The surface this antibody Fv covers on ketohydroxyglutarate aldolase from Pseudonocardia is a patch of strands rich in leucine and valine, with a glycine-containing loop and charged residues around it.

Target: MSTTGRLLVSVADGHVADDVARACAAAGLQVEKVLTGVGVVVGTCDDPDALRGVTGVAAVEPDREVHLDRDQPGPA

Starting design: VH: QVQLVQSGAEVKKPGASVKVSCKAFGYTFTTGFIHWVRQAPGQGLEWVGWINPLTGRTNYAQKFQGRVTMTRDTSISTAYMELSRLRSDDTAVYYCARHHLTPNSVDIWGQGTMVTVSS VL: DIQMTQSPSSVSASVGDRVTIACRASESVESELNWYQQRPGKAPQLLIYAASSLQSGVPSRFSGSGSGTDFTLTINSLQPEDFATYYCQQLRYPPFTFGGGTKLEIK

Computed backbone of the complex, before any changes:
């Protein structure tokens, strides 16, 4: 079974981060940390798409480094 | 290389608004929060708020609630902070900074944007 | 709001000295505390995150300790380039407040 690496799960307004973390864990997320001050649950999951259906999840984003625009020069 | 590059210095009159931009380079813009922090001349650092670039969600320090608006445009990897009804005591350098969540740190800072509010 | 009290507000020391700067939170921030160095005219730079973890590229003479409400930044064997102002910041609960700063002056 492959792992896609670390994920950042954003908690929707009006939801408690710890509750969302528990629900995500039930959906397969291996919770690493709950960042309550910014409403993010950090973890890994074999099937990240399953997390997007969990109540209170606003977004799921991989933590892997992907350059934003390789064709656009940065400041000198 | 990971960088945050801010817009240039601004001079404003009391009552005006200012909008500062912060363009991200070298990382996936939506994976970290952007904080705005200001520093009045000769003073310490003051947290203004954060924006989650992925969702657009914001959190503002109560002192700025009702006068600050933070937005972003993910298509150009840019965050914005707009401060309205400017007063002379809003004169400060305004920084954006990336809050890297893994580990939980604020590790990359923009160069700062001087905003001067004078009559 | 969590108040961050930083002491001393300034310190004068010699090259080679050991300098200790304290930061106290009005309530527990667990280990969610950063230390920054700010040189005159420059943006802050991260030194320590998560109370004790050294940021990449920061010299090992810098160390952080503490958890809960009481935190310490230590500079072992002070160097001329360490002349700067140092800030702590808690990242546990918004607003993510800073300490008032400690200005380090080299004798």
């Amino acid at each position: 079974m492959s792992t896609t690496g670390r994920l950042l799960v954003s908690v929707a307004d009006g939801h408690v981060a710890d509750d969302v973390a528990r629900a995500c864990a039930a959906a397969g997320l291996q919770v690493e940390k709950v960042l309550t001050g910014v409403g993010v649950v950090v973890g890994t999951c074999d099937d990240p798409d399953a997390l997007r259906g969990v109540t209170g999840v606003a977004a799921v984003e991989p933590d892997r480094e992907v350059h934003l625009d390789r064709d656009q020069p940065g400041p000198a | 290389q990971v960088q945050l590059v801010q817009s240039g210095a601004e001079v404003k009159k009391p009552g005006a608004s200012v909008k500062v931009s912060c363009k991200a380079f070298g990382y996936t813009f939506t994976t970290g929060f952007i904080h705005w922090v200001r520093q009045a001349p000769g003073q310490g650092l003051e947290w203004v708020g954060w924006i989650n670039p992925l969702t657009g969600r914001t959190n503002y320090a109560q002192k700025f609630q009702g006068r600050v608006t933070m937005t972003r445009d993910t298509s150009i990897s840019t965050a914005y902070m707009e401060l309205s009804r400017l007063r002379s005591d809003d004169t400060a350098v305004y920084y954006c900074a990336r809050h890297h969540l893994t580990p939980n740190s604020v590790d990359i800072w923009g160069q700062g944007t001087m905003v001067t509010v004078s009559s | 709001d969590i108040q961050m009290t930083q002491s001393p507000s300034s310190v004068s020391a010699s090259v080679g000295d050991r300098v200790t700067i304290a930061c106290r939170a009005s309530e527990s921030v667990e280990s969610e505390l950063n230390w920054y160095q700010q040189r005159p005219g420059k943006a802050p730079q991260l030194l320590i995150y998560a109370a004790s973890s050294l940021q990449s590229g920061v010299p090992s003479r810098f160390s952080g300790s503490g958890s809960g409400t009481d935190f310490t930044l230590t500079i072992n064997s002070l160097q001329p380039e360490d002349f700067a102002t140092y800030y702590c910041q808690q990242l546990r609960y918004p607003p993510f407040t800073f300490g008032g700063g400690t200005k380090l002056e080299i004798k």

Numbering runs sequentially along each chain. Binder residues are marked VH or VL, and all others belong to the target. The structures and binding effects are model predictions, so experiments could tell a different story. Each variant is built on the best design so far, the incumbent, and compared with it.

Q: VH H100, in CDR-H3, has no consistent contact with the target. What does VH H100R do?

A: Predicted binding is about the same. Arginine forms a salt bridge with E65, perhaps offset by the cost of taking both charges out of water. The starting design remains the incumbent.

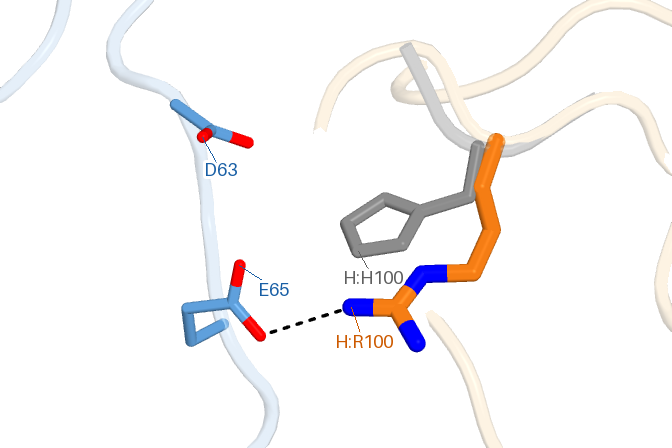
VH H100R near D63 and E65, with the old side chain gray, the new one orange and target residues blue. Each close-up shows one of several predicted models, with close polar atoms joined by dashes; the text goes by what most predictions agree on, which may be fewer bonds.

Q: VH R57, in CDR-H2, rests against D13 and forms a salt bridge with it. How does VH R57Y fare?

A: The predicted effect is neutral, so arginine stays. Tyrosine lies against A12, D13 and A58, while VH Q3 picks up P75 and VH F25 picks up P73. Broader packing may compensate for the lost charge pair.

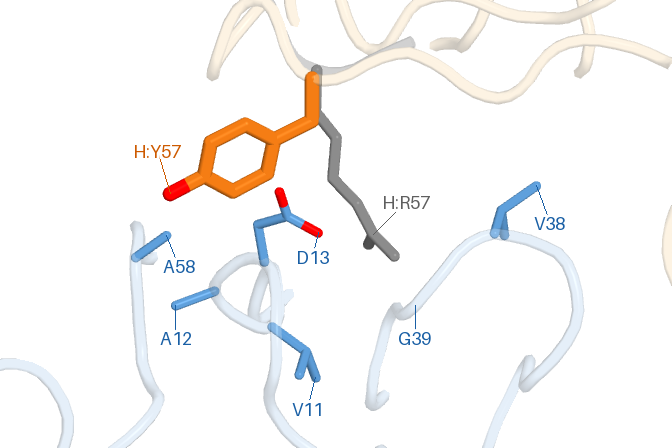
VH R57Y beside A12, D13 and A58.

Q: VH F33, in CDR-H1, sits against V38 and V40. What happens with VH F33V?

A: A large predicted gain makes this the incumbent. Valine touches only V38, and VH T30 gains a hydrogen bond to E61. The ring probably crowds the patch, and a smaller hydrophobic group lets the loop settle.

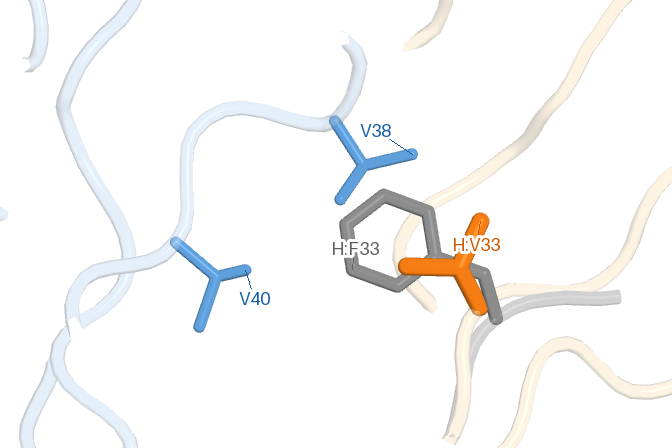
VH F33V beside V38 and V40.

Q: VH R57 now hydrogen-bonds to the V11 backbone as well as pairing with D13. What about VH R57H?

A: The predicted effect is negative, and the edit is dropped. Histidine touches A12 and D13 but loses the salt bridge and hydrogen bond. Unlike tyrosine earlier, it may offer too little surface in return.

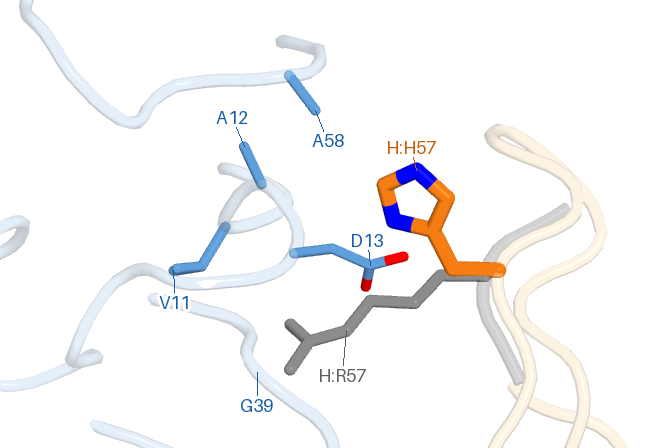
VH R57H near V11, A12 and D13.

Q: VH N52, in CDR-H2, hydrogen-bonds to S10. What follows from VH N52V?

A: The predicted loss is large, so asparagine stays. The variant cannot be placed reliably on the target, leaving its contacts unknown. Valine's side chain cannot hydrogen-bond to serine, which is a plausible cause.

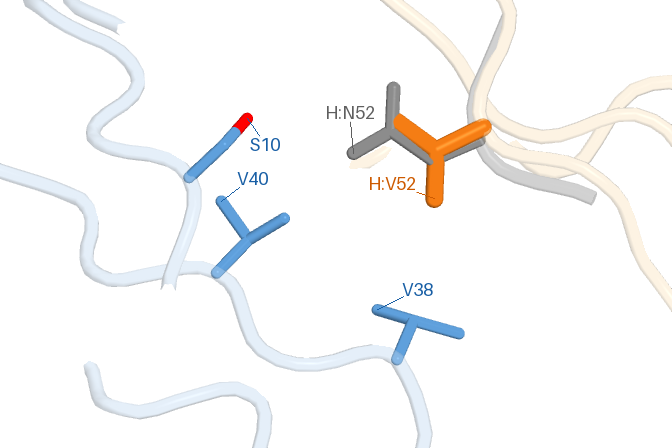
VH N52V near S10, V38 and V40.

Q: VL F96, in CDR-L3, leans on G37 and V38. How does VL F96H compare?

A: It brings a predicted gain and is carried forward. Histidine still touches G37 and hydrogen-bonds to its backbone. The VL R92 backbone also bonds to G37, while VL E32 loses its salt bridge with K33. Glycine leaves its backbone accessible, which may suit a polar partner.

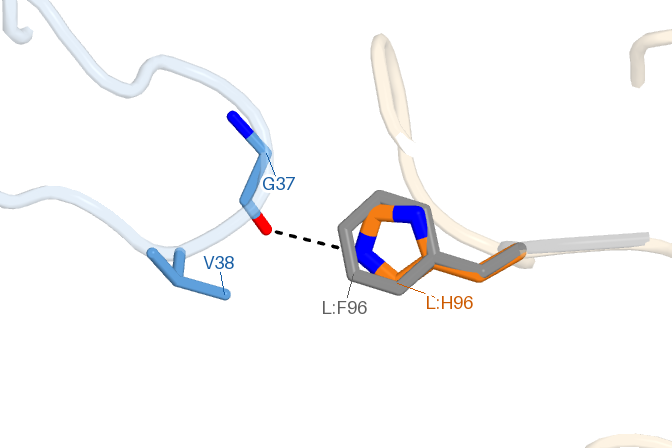
VL F96H beside G37 and V38, with the old binder laid onto the new pose.

Q: Nearby, VL P94 also rests on G37. What does VL P94H change?

A: The predicted effect is strongly negative, and the incumbent stands. Histidine hydrogen-bonds to the G37 backbone, but the bond between VL R92 and G37 disappears. Proline's rigidity probably holds CDR-L3 in a shape that fits the target loop.

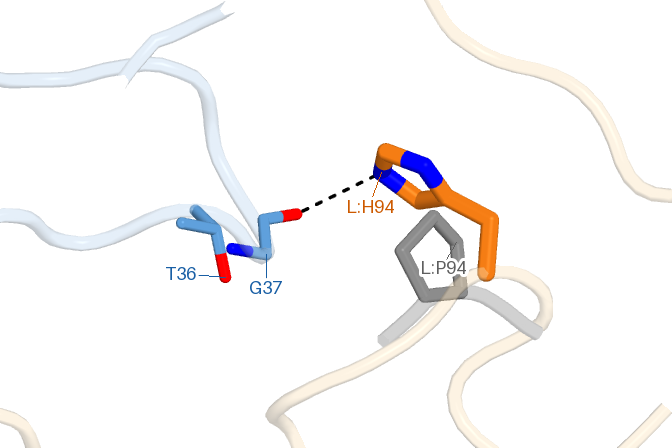
VL P94H beside T36 and G37.

Q: VH N104, in CDR-H3, contacts L35. How does VH N104M turn out?

A: A large predicted loss rules it out. Methionine touches K33 as well as L35, so the contacts alone do not explain the drop.

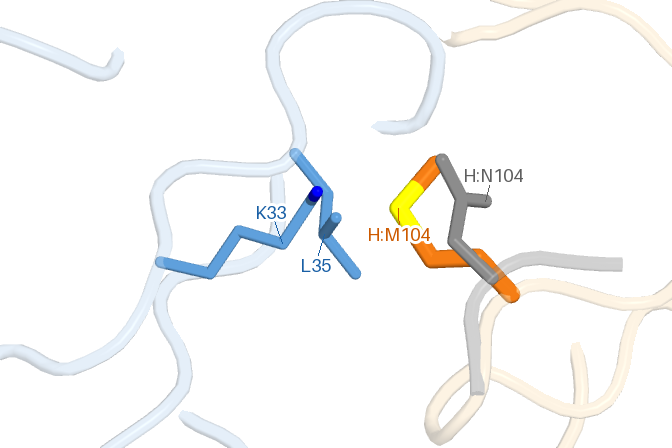
VH N104M beside K33 and L35.

Q: VH L101, in CDR-H3, nestles among L8, L35 and V40. What comes of VH L101F?

A: There is little predicted change, and leucine stays. Phenylalanine covers the same residues and its backbone hydrogen-bonds to K33, but VH T102 loses touch with V42. This hydrophobic patch seems to accept either side chain.

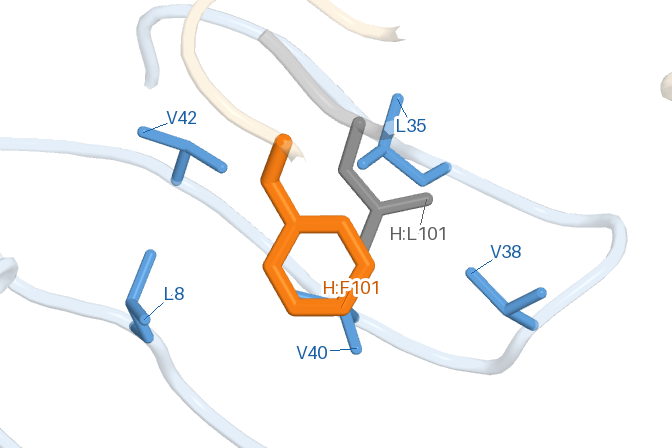
VH L101F among L8, L35, V40 and V42.

Q: Back at VH N104, against L35, what does VH N104Q do?

A: The prediction is level with the incumbent, which stays. Glutamine keeps the L35 contact. Since it is about as long as methionine, the polar amide appears to matter more here than length.

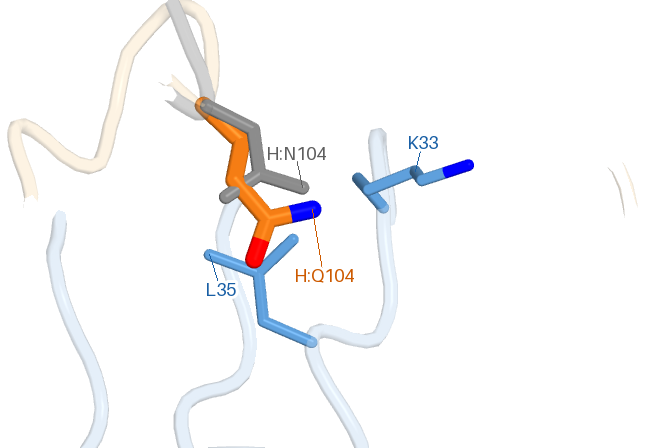
VH N104Q beside K33 and L35.

Q: VH G26, in CDR-H1, makes no lasting target contact. What is the effect of VH G26Y?

A: Predicted binding holds steady, and the edit is left behind. Tyrosine hydrogen-bonds to the G74 backbone, and VH F25 meets G74 and P75. These lie in the target's C-terminal tail, which may be too mobile to reward contact.

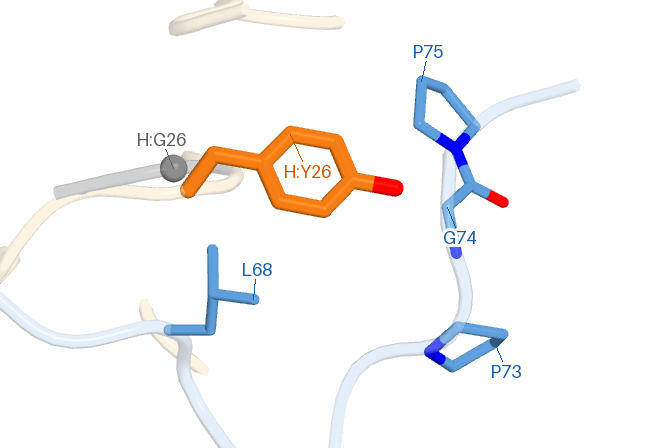
VH G26Y near P73, G74 and P75, with the old binder laid onto the new pose.

Q: VH T55, in CDR-H2, only grazes S10, A58 and A59. How does VH T55S fare?

A: The result is a large predicted loss, so threonine stays. Serine still brushes S10 and A58, but no longer A59. So faint a contact hardly explains the effect, though threonine's methyl group may fill a gap or steady the loop.

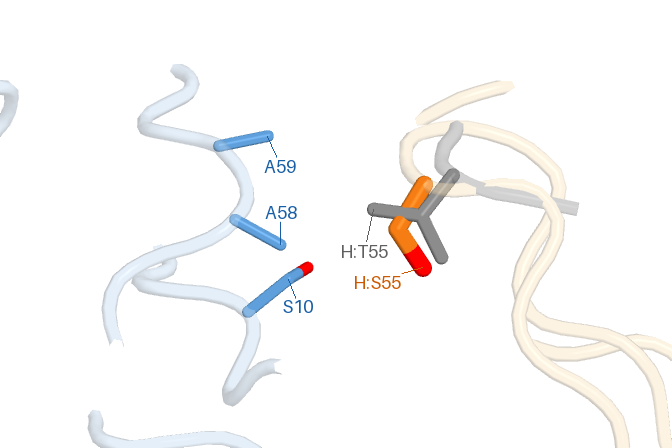
VH T55S near S10, A58 and A59.

Q: VL L91, in CDR-L3, makes glancing contact with G37. What happens with VL L91H?

A: The predicted effect is neutral, leaving the incumbent in place. Histidine also just skims G37, probably from too far away to bond with its backbone.

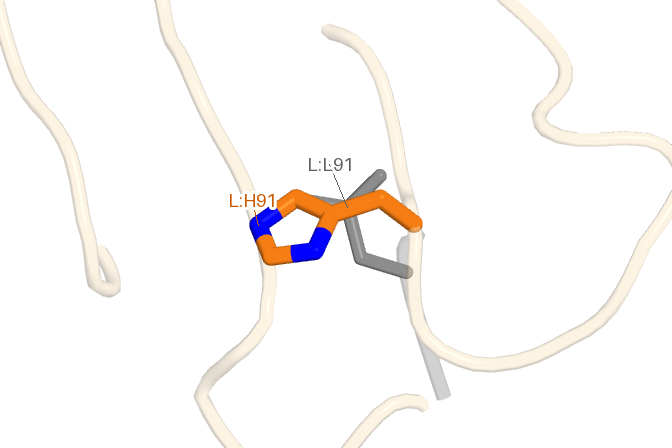
VL L91H, with no target residue close enough to draw.

Q: At that same leucine on the edge of G37, what about VL L91Y?

A: Again the prediction hardly moves, and leucine is kept. Tyrosine's contact with G37 is just as light, suggesting that this side chain contributes little to the interface.

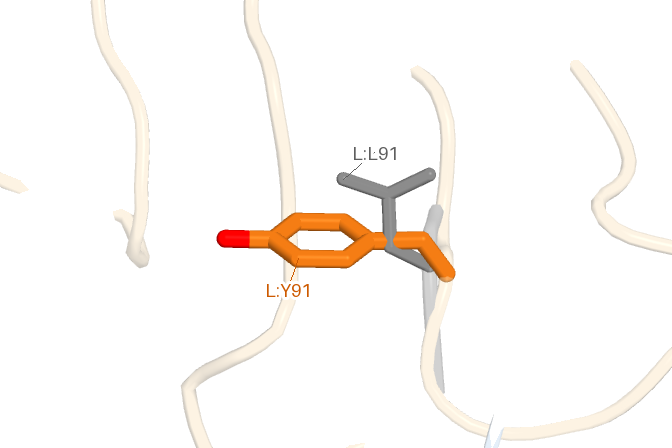
VL L91Y, with no target residue close enough to draw.

Q: VH P103, in CDR-H3, has no regular partner on the target. What does VH P103E bring?

A: The predicted effect is positive, and this variant becomes the incumbent. Glutamate has no regular partner either, but the VH T102 backbone now hydrogen-bonds to K33 and VH W50 settles against G37. Removing proline may let the loop adjust, though the added charge could also contribute.

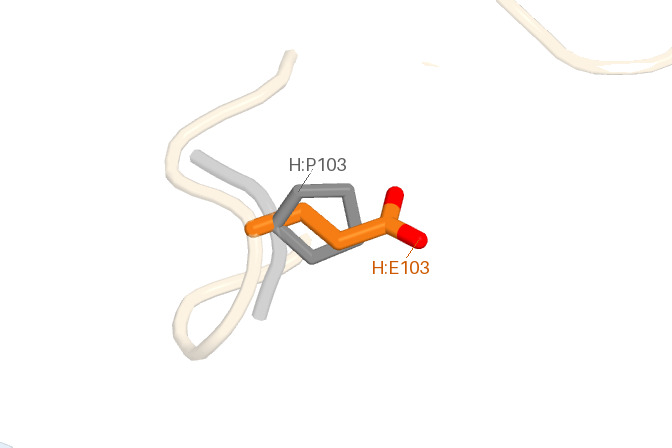
VH P103E, with no target residue close enough to draw.

Q: VL H96 touches G37 and hydrogen-bonds to its backbone. What happens on reverting it with VL H96F?

A: Predicted binding is essentially unchanged, so histidine stays. Phenylalanine contacts G37 and V38, while the bonds to G37 from this position and VL R92 are lost. Histidine's earlier advantage may depend on the rest of the design, which now includes VH E103, but the contacts do not settle this.

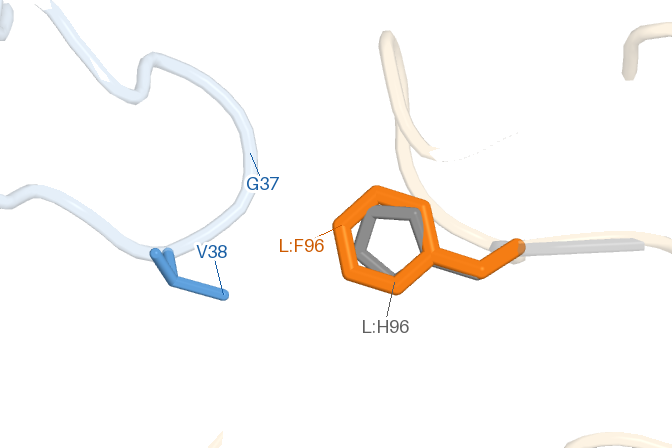
VL H96F beside G37 and V38, with the old binder laid onto the new pose.

The best design overall carries VH F33V + VH P103E + VL F96H. It shows a large predicted gain over the start, with a confidently modelled interface.

Final design: VH: QVQLVQSGAEVKKPGASVKVSCKAFGYTFTTGVIHWVRQAPGQGLEWVGWINPLTGRTNYAQKFQGRVTMTRDTSISTAYMELSRLRSDDTAVYYCARHHLTENSVDIWGQGTMVTVSS VL: DIQMTQSPSSVSASVGDRVTIACRASESVESELNWYQQRPGKAPQLLIYAASSLQSGVPSRFSGSGSGTDFTLTINSLQPEDFATYYCQQLRYPPHTFGGGTKLEIK

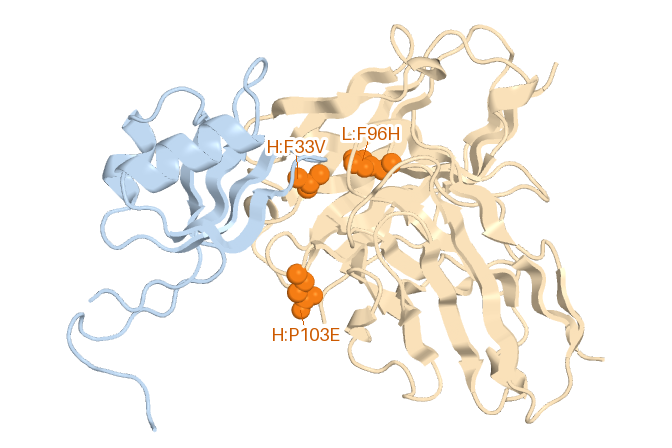
The final complex, with the target pale blue, the binder pale orange and side chains that differ from the start as orange spheres.

On this target's hydrophobic patch, the predictions favor nonpolar side chains sized to fit: a small valine at VH 33 against V38, and leucine or phenylalanine at VH 101 against L8, L35 and V40. At the G37 loop, the modelled interface uses hydrogen bonds to the target backbone from VH W50, VL R92 and VL H96. Proline is favored at VL 94, while phenylalanine can match histidine at VL 96 in the final setting.

Around the patch, the predictions favor asparagine at VH 52 for S10, threonine at VH 55, arginine or possibly tyrosine at VH 57 for D13, glutamate over proline at VH 103, and an amide at VH 104. They argue against a bulky ring at VH 33, valine at VH 52, serine at VH 55, methionine at VH 104, and histidine at VH 57 or VL 94. Extra contacts with E65 or the tail bring no predicted gain in these variants, so the fit over the strands and the G37 loop comes first.